Interviewer: Let's put the two sequences down first. The target is an outer membrane protein beta-barrel domain-containing protein from unclassified Flavobacterium, possibly one domain of it: MLFCVITGSIKAQDLGNNEVHVAYSDGFTLGAIDSFSNILPTAIIDGFTGEKTKIESESSFGMIEAGYRYQITDRSRVGLDLGYQNYSSKMITEKTSKTVKRAVDYILILPTANYTYLRTSLVDFYGSASIGAYLTNEKITETNQNVIKNNSIDLGWQVNPICLRVGEKLSGFAELGFGIKGFVTAGVNYKF
The starting binder is a nanobody, numbered sequentially along the chain: QVQLVESGGGSVQPGGSLRLSCVVSGYTFIPIATGWFRQVPGKGLEWVSGIISIAGYTYYADSVKGRFTISQDNAKNTVYLQMNSLKPEDTAMYYCAALFFDEEDLEPYHYWGKGTQVTVSS

Backbone model:
């Protein structure tokens, strides 16, 4: 079984060593974490009986990102991604129709490295790996005006083995993989 | 019908280890997330750990970070909680829970197991 990525030729692009980008990720992983975090409030309402409880989640859009990269070698870029994802949810028991409102902000801070497998004058085919943190700021509002705030910081990582950027100074890109951003990231990139 | 069956509980001395198992059955898709909660005697329900099944993303309550490890074996539809360096404060009934989306309306549902007792005593 051959898993060597045979790195293709690298053609120099005379576009500068700096990049900024804005992007959107599907946000699947934080969505799943957030949905699972709603189980505890449901269990409190239902009295933890093992009965089926319905979680109502009003998902916002996925993750919005901005980032920077600097080309340190012909094949390597390093930098930082900042991301933001928000959820609001409402818990309703089928028995009493009692409600609890929840709002959560996720802030992602990911040092990132990119490695170019192949580059032409128009196309950059690369891989990406990131490790850093995400911050969770949670606010829970009960029907009787009680407000609970929780904050945390946890490990975040992303691996995108299949990434493509197409264009010159201004370009579009897509990254496929898995991790804290989810599976698909797409955006626009500006080199200078 | 989705069923969660916990096992692996028991009594152990402080500093010991136990591995809990949760077998999830009765579904056509793997769960979105599976995790562990515990009810400590005289206290309420407390979240312990979770795993996002497809992404393999694990996360933990602060009280168990570094001591507990959650993992999954999708071939056996089983989620494990490896509990090391156990303390008397970890004595509790441990419950497995799993989150699913309904295929028809795509709304989340969750199920609980019946629990397994963990006792840490000198």
């Amino acid at each position: 079984m051959l898993f060597c990525v045979i790195t293709g030729s690298i053609k120099a692009q005379d576009l500068g060593n700096n990049e900024v980008h804005v992007a959107y990720s599907d946000g699947f992983t934080l969505g799943a974490i957030d949905s699972f975090s709603n189980i505890l409030p449901t269990a409190i309402i239902d009295g933890f009986t093992g009965e089926k409880t319905k979680i109502e989640s009003e998902s916002s859009f996925g993750m919005i990102e901005a980032g920077y990269r600097y080309q340190i070698t012909d094949r390597s870029r390093v930098g930082l991604d900042l991301g933001y994802q928000n959820y609001s949810s409402k818990m309703i028991t089928e028995k009493t129709s009692k409600t609890v409102k929840r709002a959560v902000d996720y802030i992602l801070i990911l040092p990132t490295a990119n490695y170019t497998y192949l580059r032409t004058s128009l196309v950059d085919f690369y891989g990406s790996a990131s490790i850093g943190a995400y911050l969770t700021n949670e606010k829970i509002t009960e029907t009787n005006q009680n407000v609970i705030k929780n904050n945390s910081i946890d490990l975040g990582w992303q691996v995108n083995p299949i990434c493509l950027r197409v264009g010159e100074k201004l370009s579009g890109f897509a990254e496929l993989g898995f991790g804290i951003k989810g599976f698909v990231t797409a955006g626009v990139n500006y080199k200078f | 019908q989705v069923q969660l069956v916990e096992s692996g509980g028991g009594s152990v001395q402080p500093g010991g280890s136990l591995r809990l198992s949760c077998v999830v059955s009765g579904y056509t898709f793997i769960p979105i997330a599976t995790g562990w909660f515990r009810q400590v005697p005289g206290k309420g329900l407390e979240w312990v750990s979770g795993i996002i099944s497809i992404a393999g993303y694990t996360y933990y309550a602060d009280s168990v970070k570094g001591r507990f490890t959650i993992s999954q074996d999708n071939a056996k539809n089983t989620v494990y909680l490896q509990m090391n360096s156990l303390k008397p404060e970890d004595t509790a009934m441990y419950y497995c829970a799993a989150l699913f989306f309904d295929e028809e309306d795509l709304e989340p549902y969750h199920y609980w197991g019946k629990g397994t007792q963990v006792t840490v005593s000198s």
Where does the binder sit?

Designer: On a mostly greasy patch of the target. A helical stretch supplies Phe28, Thr29, Ala32, Ile33, Ser35 and Phe36, and the loop after it adds Ile39 and Leu40. Beside them lie a strand with Lys52, Thr53 and Lys54, a second strand running from Asn151 to Trp157, and a loop from Phe178 to Phe183. In the binder, Tyr57 of CDR2 packs on Thr29, Trp157, Gly179 and Ile180, and its side chain hydrogen-bonds to the backbone of Leu155, Gly156 and Trp157. Leu99 of CDR3 packs on Ser35 and Phe36, while binder Lys65 and Glu107 form salt bridges with target Asp154 and Lys54.

Interviewer: How solid is that picture?

Designer: Every structure here is a model, and every verdict on binding is a prediction computed from the modelled interface; nothing is measured.

Interviewer: The first variant is G50P/L99I. Gly50 is at the start of CDR2 and Leu99 is in CDR3. How does it fare?

Designer: It is computed to be unfavorable against the starting design, which stays the best design so far. Gly50 makes only slight contact with target Phe36, whereas Leu99 packs on Ser35 and Phe36. With both replacements, the model no longer places the binder with confidence, so there are no new contacts to read. Proline is more rigid than glycine, and isoleucine is shaped differently from leucine; either could be the cause, and the pair cannot tell us which.

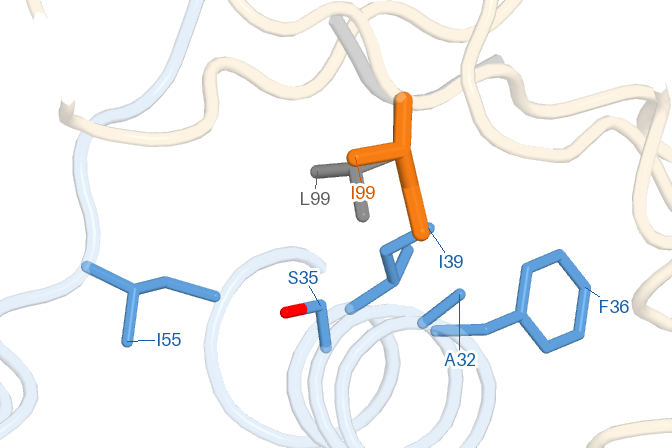
Close-up of L99I, with the old side chain in gray, the new one in orange, and target residues Ala32, Ser35, Phe36, Ile39 and Ile55 in blue. These views use one predicted model apiece and draw its polar contacts as dashes; the text counts only contacts that most of the models share.

Interviewer: Next is Y57F, a single replacement in CDR2 that keeps the ring and removes the hydroxyl.

Designer: That, too, is computed to be unfavorable, and the starting design remains in place. Tyr57 combines packing with side-chain hydrogen bonds to the target backbone at Leu155, Gly156 and Trp157. Phenylalanine can still pack but cannot make those bonds, and the prediction loses its confident placement. The missing hydroxyl is the likely reason.

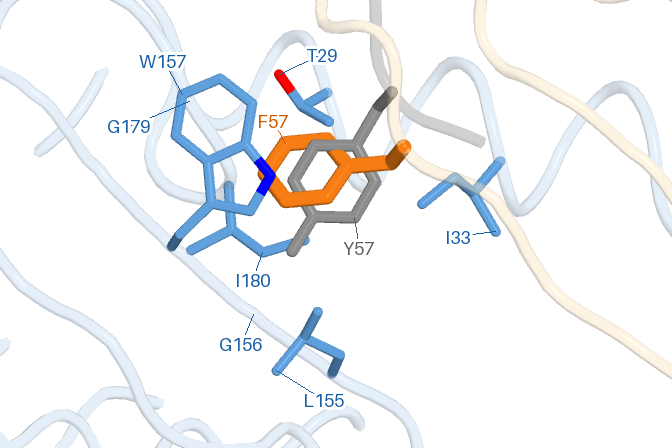
Close-up of Y57F beside target residues Thr29, Ile33, Leu155, Gly156, Trp157, Gly179 and Ile180.

Interviewer: Now A33L/A97P. Ala33 is in CDR1, Ala97 at the start of CDR3, and both are near target Phe36.

Designer: Computed to be unfavorable, so nothing is carried forward. Ala33 packs on Phe36 and Ala97 only grazes it. In the variant, neither has a contact we can trust. Leucine is bulkier than alanine and proline stiffens the chain, so crowding or a disturbed loop is plausible, but the two effects are not separated.

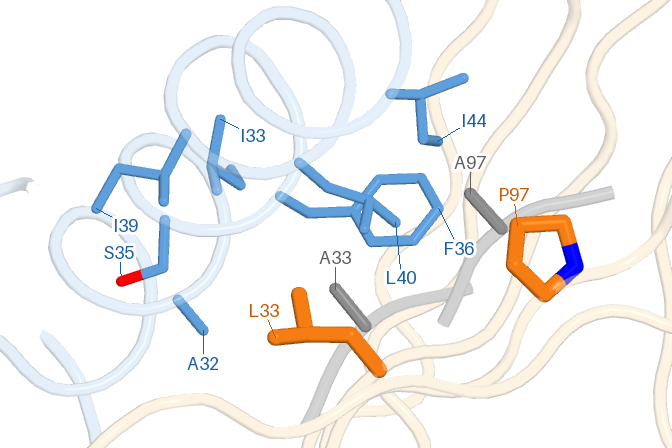
Close-up of A33L and A97P near target residues Ala32, Ile33, Ser35, Phe36, Ile39, Leu40 and Ile44.

Interviewer: T34Y/Y59V adds an aromatic ring in CDR1 and removes one at the end of CDR2. What is the verdict?

Designer: The pair is computed to be unfavorable, and the starting design holds its place. Thr34 has little to do with the target beyond a light touch on Phe36, while Tyr59 packs on Ile33. Neither position has a reliable contact afterward. Valine offers less surface than tyrosine for packing on Ile33, which may contribute, though the new Tyr34 could equally be responsible.

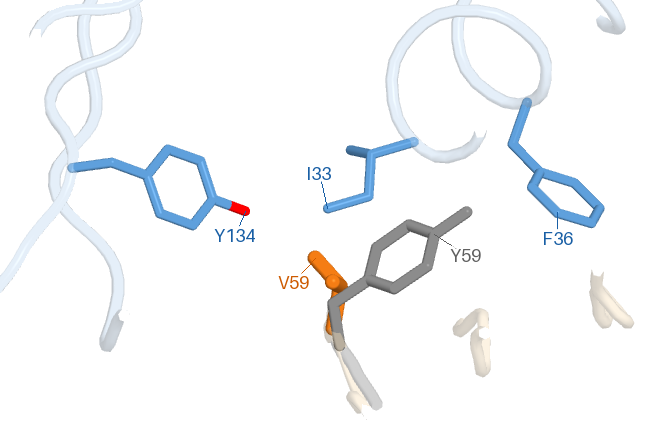
Close-up of Y59V with target residues Ile33, Phe36 and Tyr134.

Interviewer: A55F/H110F puts a phenylalanine in CDR2 and another in CDR3. Where does that land?

Designer: It is computed to be favorable, by a large margin, and becomes the best design so far. Ala55 barely reaches Thr29, Trp157 and Phe178; Phe55 packs on Thr29, Phe178, Gly179 and Phe183. His110 packs on Ile39 and Thr53; Phe110 packs on Ser35, Phe36, Ile39 and Ile55, and its backbone hydrogen-bonds with that of Thr53. Binder Trp47 and Tyr59 also gain packing on Phe36, while a few contacts elsewhere are lost. Two larger nonpolar surfaces on a greasy site probably explain the gain, but their shares are unknown.

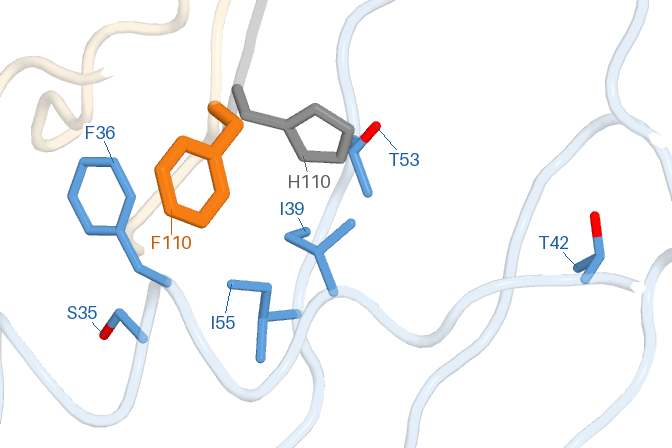
Close-up of H110F with target residues Ser35, Phe36, Ile39, Thr42, Thr53 and Ile55.

Interviewer: Starting from that design, Y109E/F110W changes two neighbors in CDR3. Glutamate would face lysines there, wouldn't it?

Designer: It would, yet the variant is computed to be strongly unfavorable, and Tyr109 and Phe110 stay. Tyr109 packs on Lys52, Thr53 and Lys54, next to Phe110 in its greasy pocket. The model finds no dependable placement for the new pair. Glutamate's charge might suit the lysines, but it gives up the aromatic ring, and tryptophan is larger than phenylalanine. Which change does the harm is open.

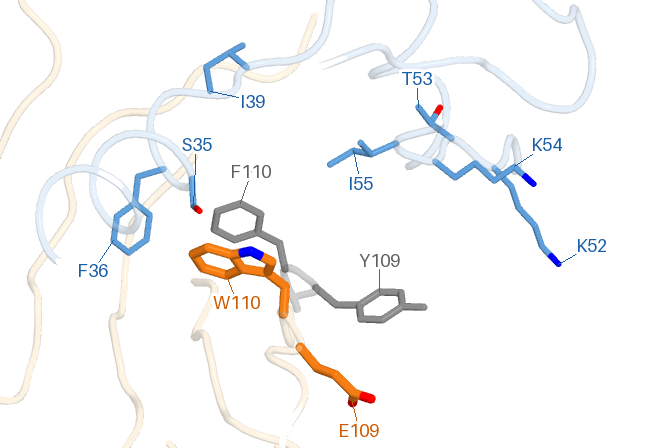
Close-up of Y109E and F110W near target residues Ser35, Phe36, Ile39, Lys52, Thr53, Lys54 and Ile55.

Interviewer: P108N is one step earlier in CDR3, a proline exchanged for a small polar residue.

Designer: This one is computed to be favorable, again by a large margin, and Asn108 joins the best design so far. Pro108 hardly touches Ile55; Asn108 makes a backbone-to-backbone hydrogen bond with it. Proline's ring restricts its backbone and limits its hydrogen bonding, so relieving that is a reasonable explanation. Leu99 now packs on Ala32 and Trp47 on Ser37, although Glu107 loses its salt bridge with Lys54.

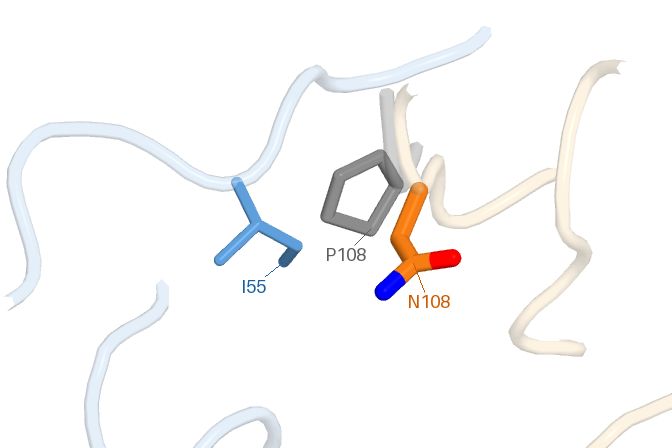
Close-up of P108N beside target residue Ile55.

Interviewer: L99M/Y109F keeps both CDR3 positions nonpolar or aromatic. Does the interface tolerate it?

Designer: No, it is computed to be strongly unfavorable, and the design with Asn108 stands. Here the model does show contacts. Leu99 packs on Ala32 and Ile55, but Met99 shifts to Ser35 and Phe36. Tyr109 packs on Lys52, Thr53 and Lys54, while Phe109 has no lasting contact. The lost hydroxyl may matter at 109, but the effects of the two replacements remain tangled.

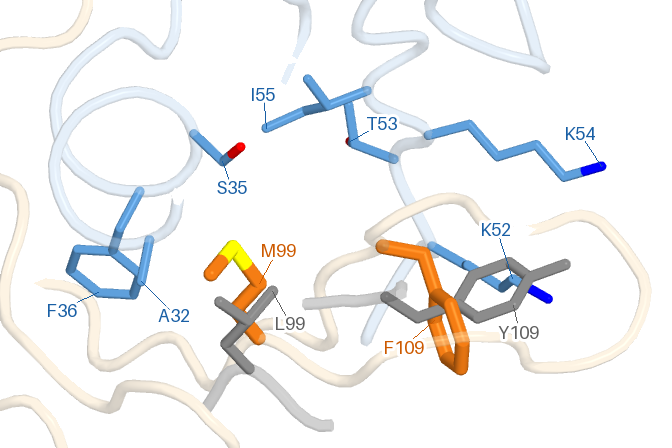
Close-up of L99M and Y109F with target residues Ala32, Ser35, Phe36, Lys52, Thr53, Lys54 and Ile55.

Interviewer: And F55A/F110Y? One trims the CDR2 phenylalanine to alanine, the other adds a hydroxyl in CDR3.

Designer: Computed to be strongly unfavorable; both phenylalanines are kept. Phe55 packs on Phe178, Gly179 and Phe183, and Phe110 on Ser35, Phe36, Ile39 and Ile55. With the replacements, no trustworthy arrangement emerges. Alanine gives up most of the packing surface at 55, and tyrosine brings a polar group into a greasy spot, so either may be to blame.

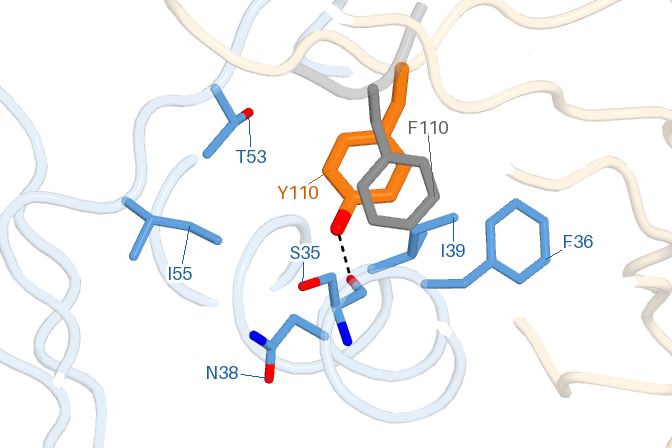
Close-up of F110Y near target residues Ser35, Phe36, Asn38, Ile39, Thr53 and Ile55.

Interviewer: Y59H/Y111G touches the end of CDR2 and the end of CDR3, replacing a tyrosine at each.

Designer: The prediction is strongly unfavorable, so both tyrosines remain. Tyr59 packs on Ile33 and Phe36, and Tyr111 on Lys52. Neither contact survives in a form the model trusts. Histidine is smaller and more polar than tyrosine, and glycine has no side chain to pack with; the loss cannot be divided between them.

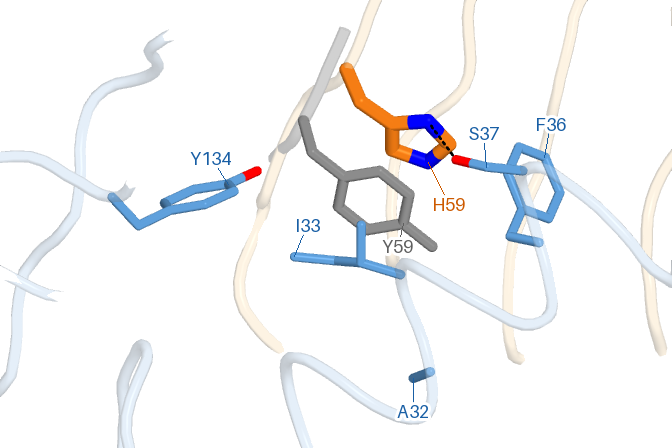
Close-up of Y59H with target residues Ala32, Ile33, Phe36, Ser37 and Tyr134.

Interviewer: L99F changes Leu99 alone, to a larger nonpolar residue.

Designer: It is computed to be strongly unfavorable, and Leu99 stays. Leu99 packs on Ala32 and Ile55; Phe99 packs on Ser35 and Phe36 instead. Elsewhere, Ile54 loses its packing on Phe183, while Phe55 and Tyr57 pick up contacts. The ring is probably too large to sit where leucine does.

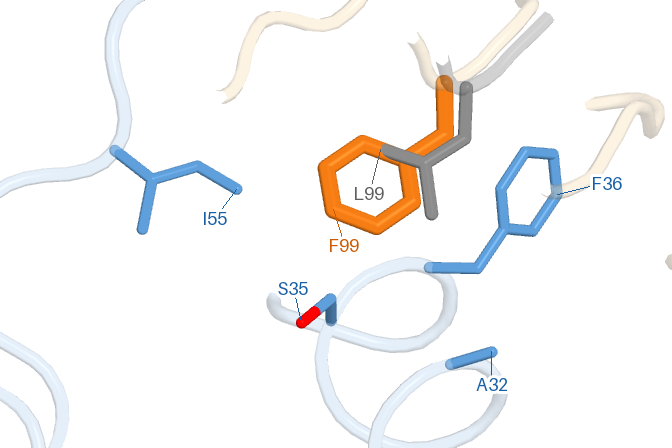
Close-up of L99F beside target residues Ala32, Ser35, Phe36 and Ile55.

Interviewer: N108Y puts a big aromatic residue where the asparagine now sits.

Designer: Computed to be strongly unfavorable, so Asn108 is retained. Curiously, Tyr108 keeps the backbone hydrogen bond with Ile55 and adds packing on it, and Glu107 regains its salt bridge with Lys54. Against that, Leu99 loses Ala32 and Tyr109 loses Thr53. Those modest losses don't fully account for so large a drop.

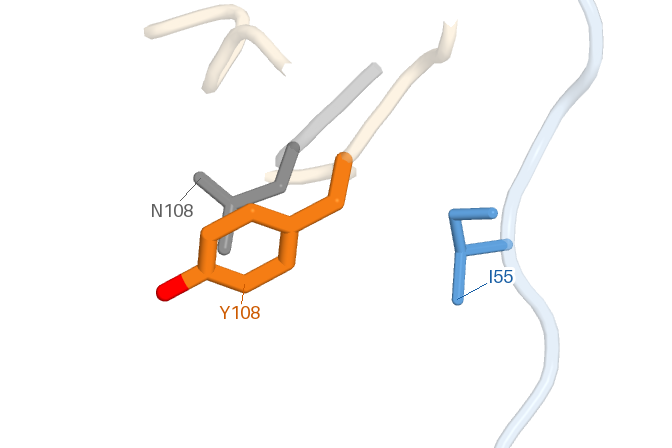
Close-up of N108Y with target residue Ile55.

Interviewer: F110V isolates position 110, with a smaller nonpolar side chain.

Designer: It is computed to be unfavorable, less severely than the last few, and Phe110 remains. Val110 still packs on Phe36, Ile39 and Ile55 and keeps the backbone bond with Thr53, but it loses Ser35. Trp47 and Tyr59 also lose their packing on Phe36. Valine probably fills the pocket less well.

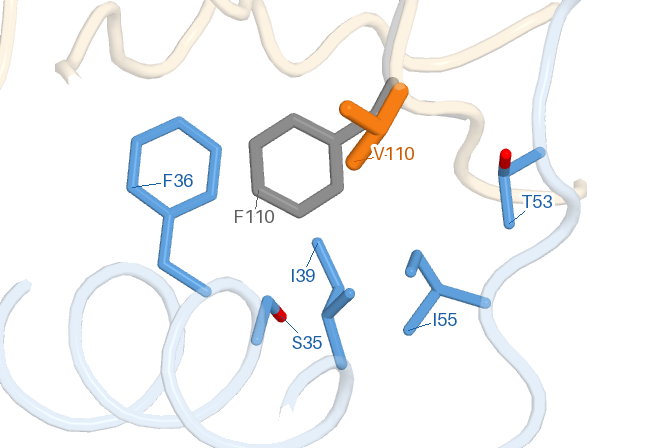
Close-up of F110V near target residues Ser35, Phe36, Ile39, Thr53 and Ile55.

Interviewer: Y57S removes the ring at 57 but leaves a hydroxyl.

Designer: Strongly unfavorable, by the computation, and Tyr57 stays. It packs on Thr29, Trp157, Gly179 and Ile180 and bonds to the backbone of Leu155 and Trp157. Serine is too small to replace that packing, and confidence in the placement disappears.

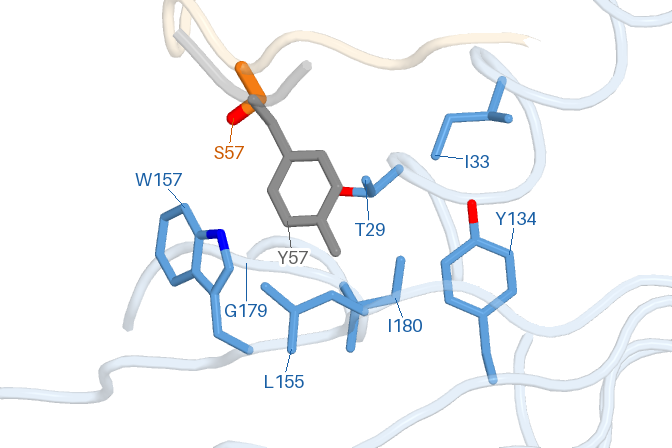
Close-up of Y57S with target residues Thr29, Ile33, Tyr134, Leu155, Trp157, Gly179 and Ile180.

Interviewer: G50Y tests Gly50 by itself, with a large side chain.

Designer: It is computed to be strongly unfavorable, and Gly50 is kept. The glycine only brushes Phe36, and with tyrosine there the model has no confident placement. Bulk is the likely problem.

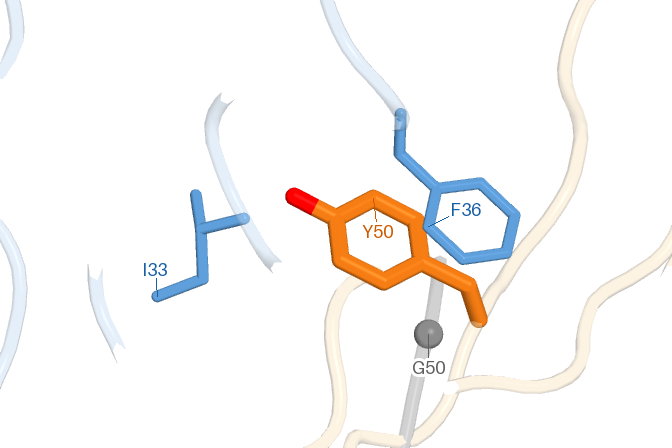
Close-up of G50Y beside target residues Ile33 and Phe36.

Interviewer: So which design finishes as the best?

Designer: The starting nanobody with A55F/P108N/H110F, computed to be far more favorable than the start: QVQLVESGGGSVQPGGSLRLSCVVSGYTFIPIATGWFRQVPGKGLEWVSGIISIFGYTYYADSVKGRFTISQDNAKNTVYLQMNSLKPEDTAMYYCAALFFDEEDLENYFYWGKGTQVTVSS

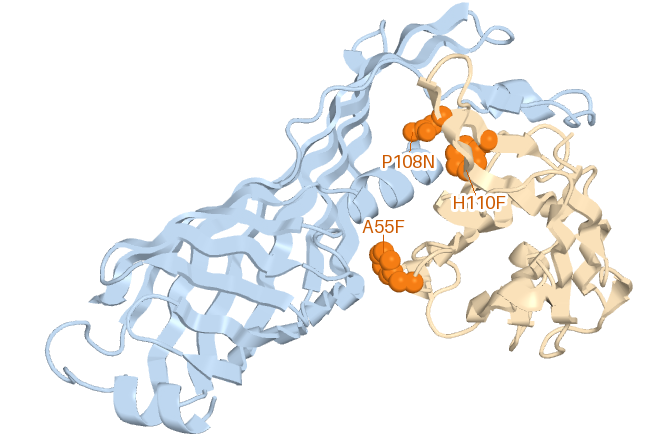
The whole final complex, with the target in pale blue, the binder in pale orange, and the side chains that differ from the start as orange spheres.

Interviewer: What does this target want from a binder?

Designer: The predictions favor nonpolar side chains of the right size over the helix and its neighboring loops. At 110, phenylalanine is preferred: valine alone is worse, and histidine, tryptophan and tyrosine appear only in less favorable designs, each alongside another change. Phenylalanine at 55 looks useful for reaching Phe178 and Phe183, though it was never tested alone. Leucine suits 99; phenylalanine there is clearly disfavored, while isoleucine and methionine fail only in pairs.

Position 57 wants a tyrosine, with both its ring and its hydroxyl, since removing either is unfavorable. Tyrosines at 59, 109 and 111 also seem worth keeping, with less certainty because their replacements came in pairs. At 108, asparagine beats both proline and tyrosine, so a backbone bond to Ile55 is not enough by itself. Position 50 should stay glycine.

As for charge, Lys65 pairs with Asp154 and Asp102 with Lys52 in the final model, though neither was tested. The Glu107 salt bridge with Lys54 is no reliable guide: it is absent from the final model and returns in two less favorable variants. What to avoid, then, is bulk at 50, 99 or 108, lost packing at 57 or 110, and judging a design by one attractive contact.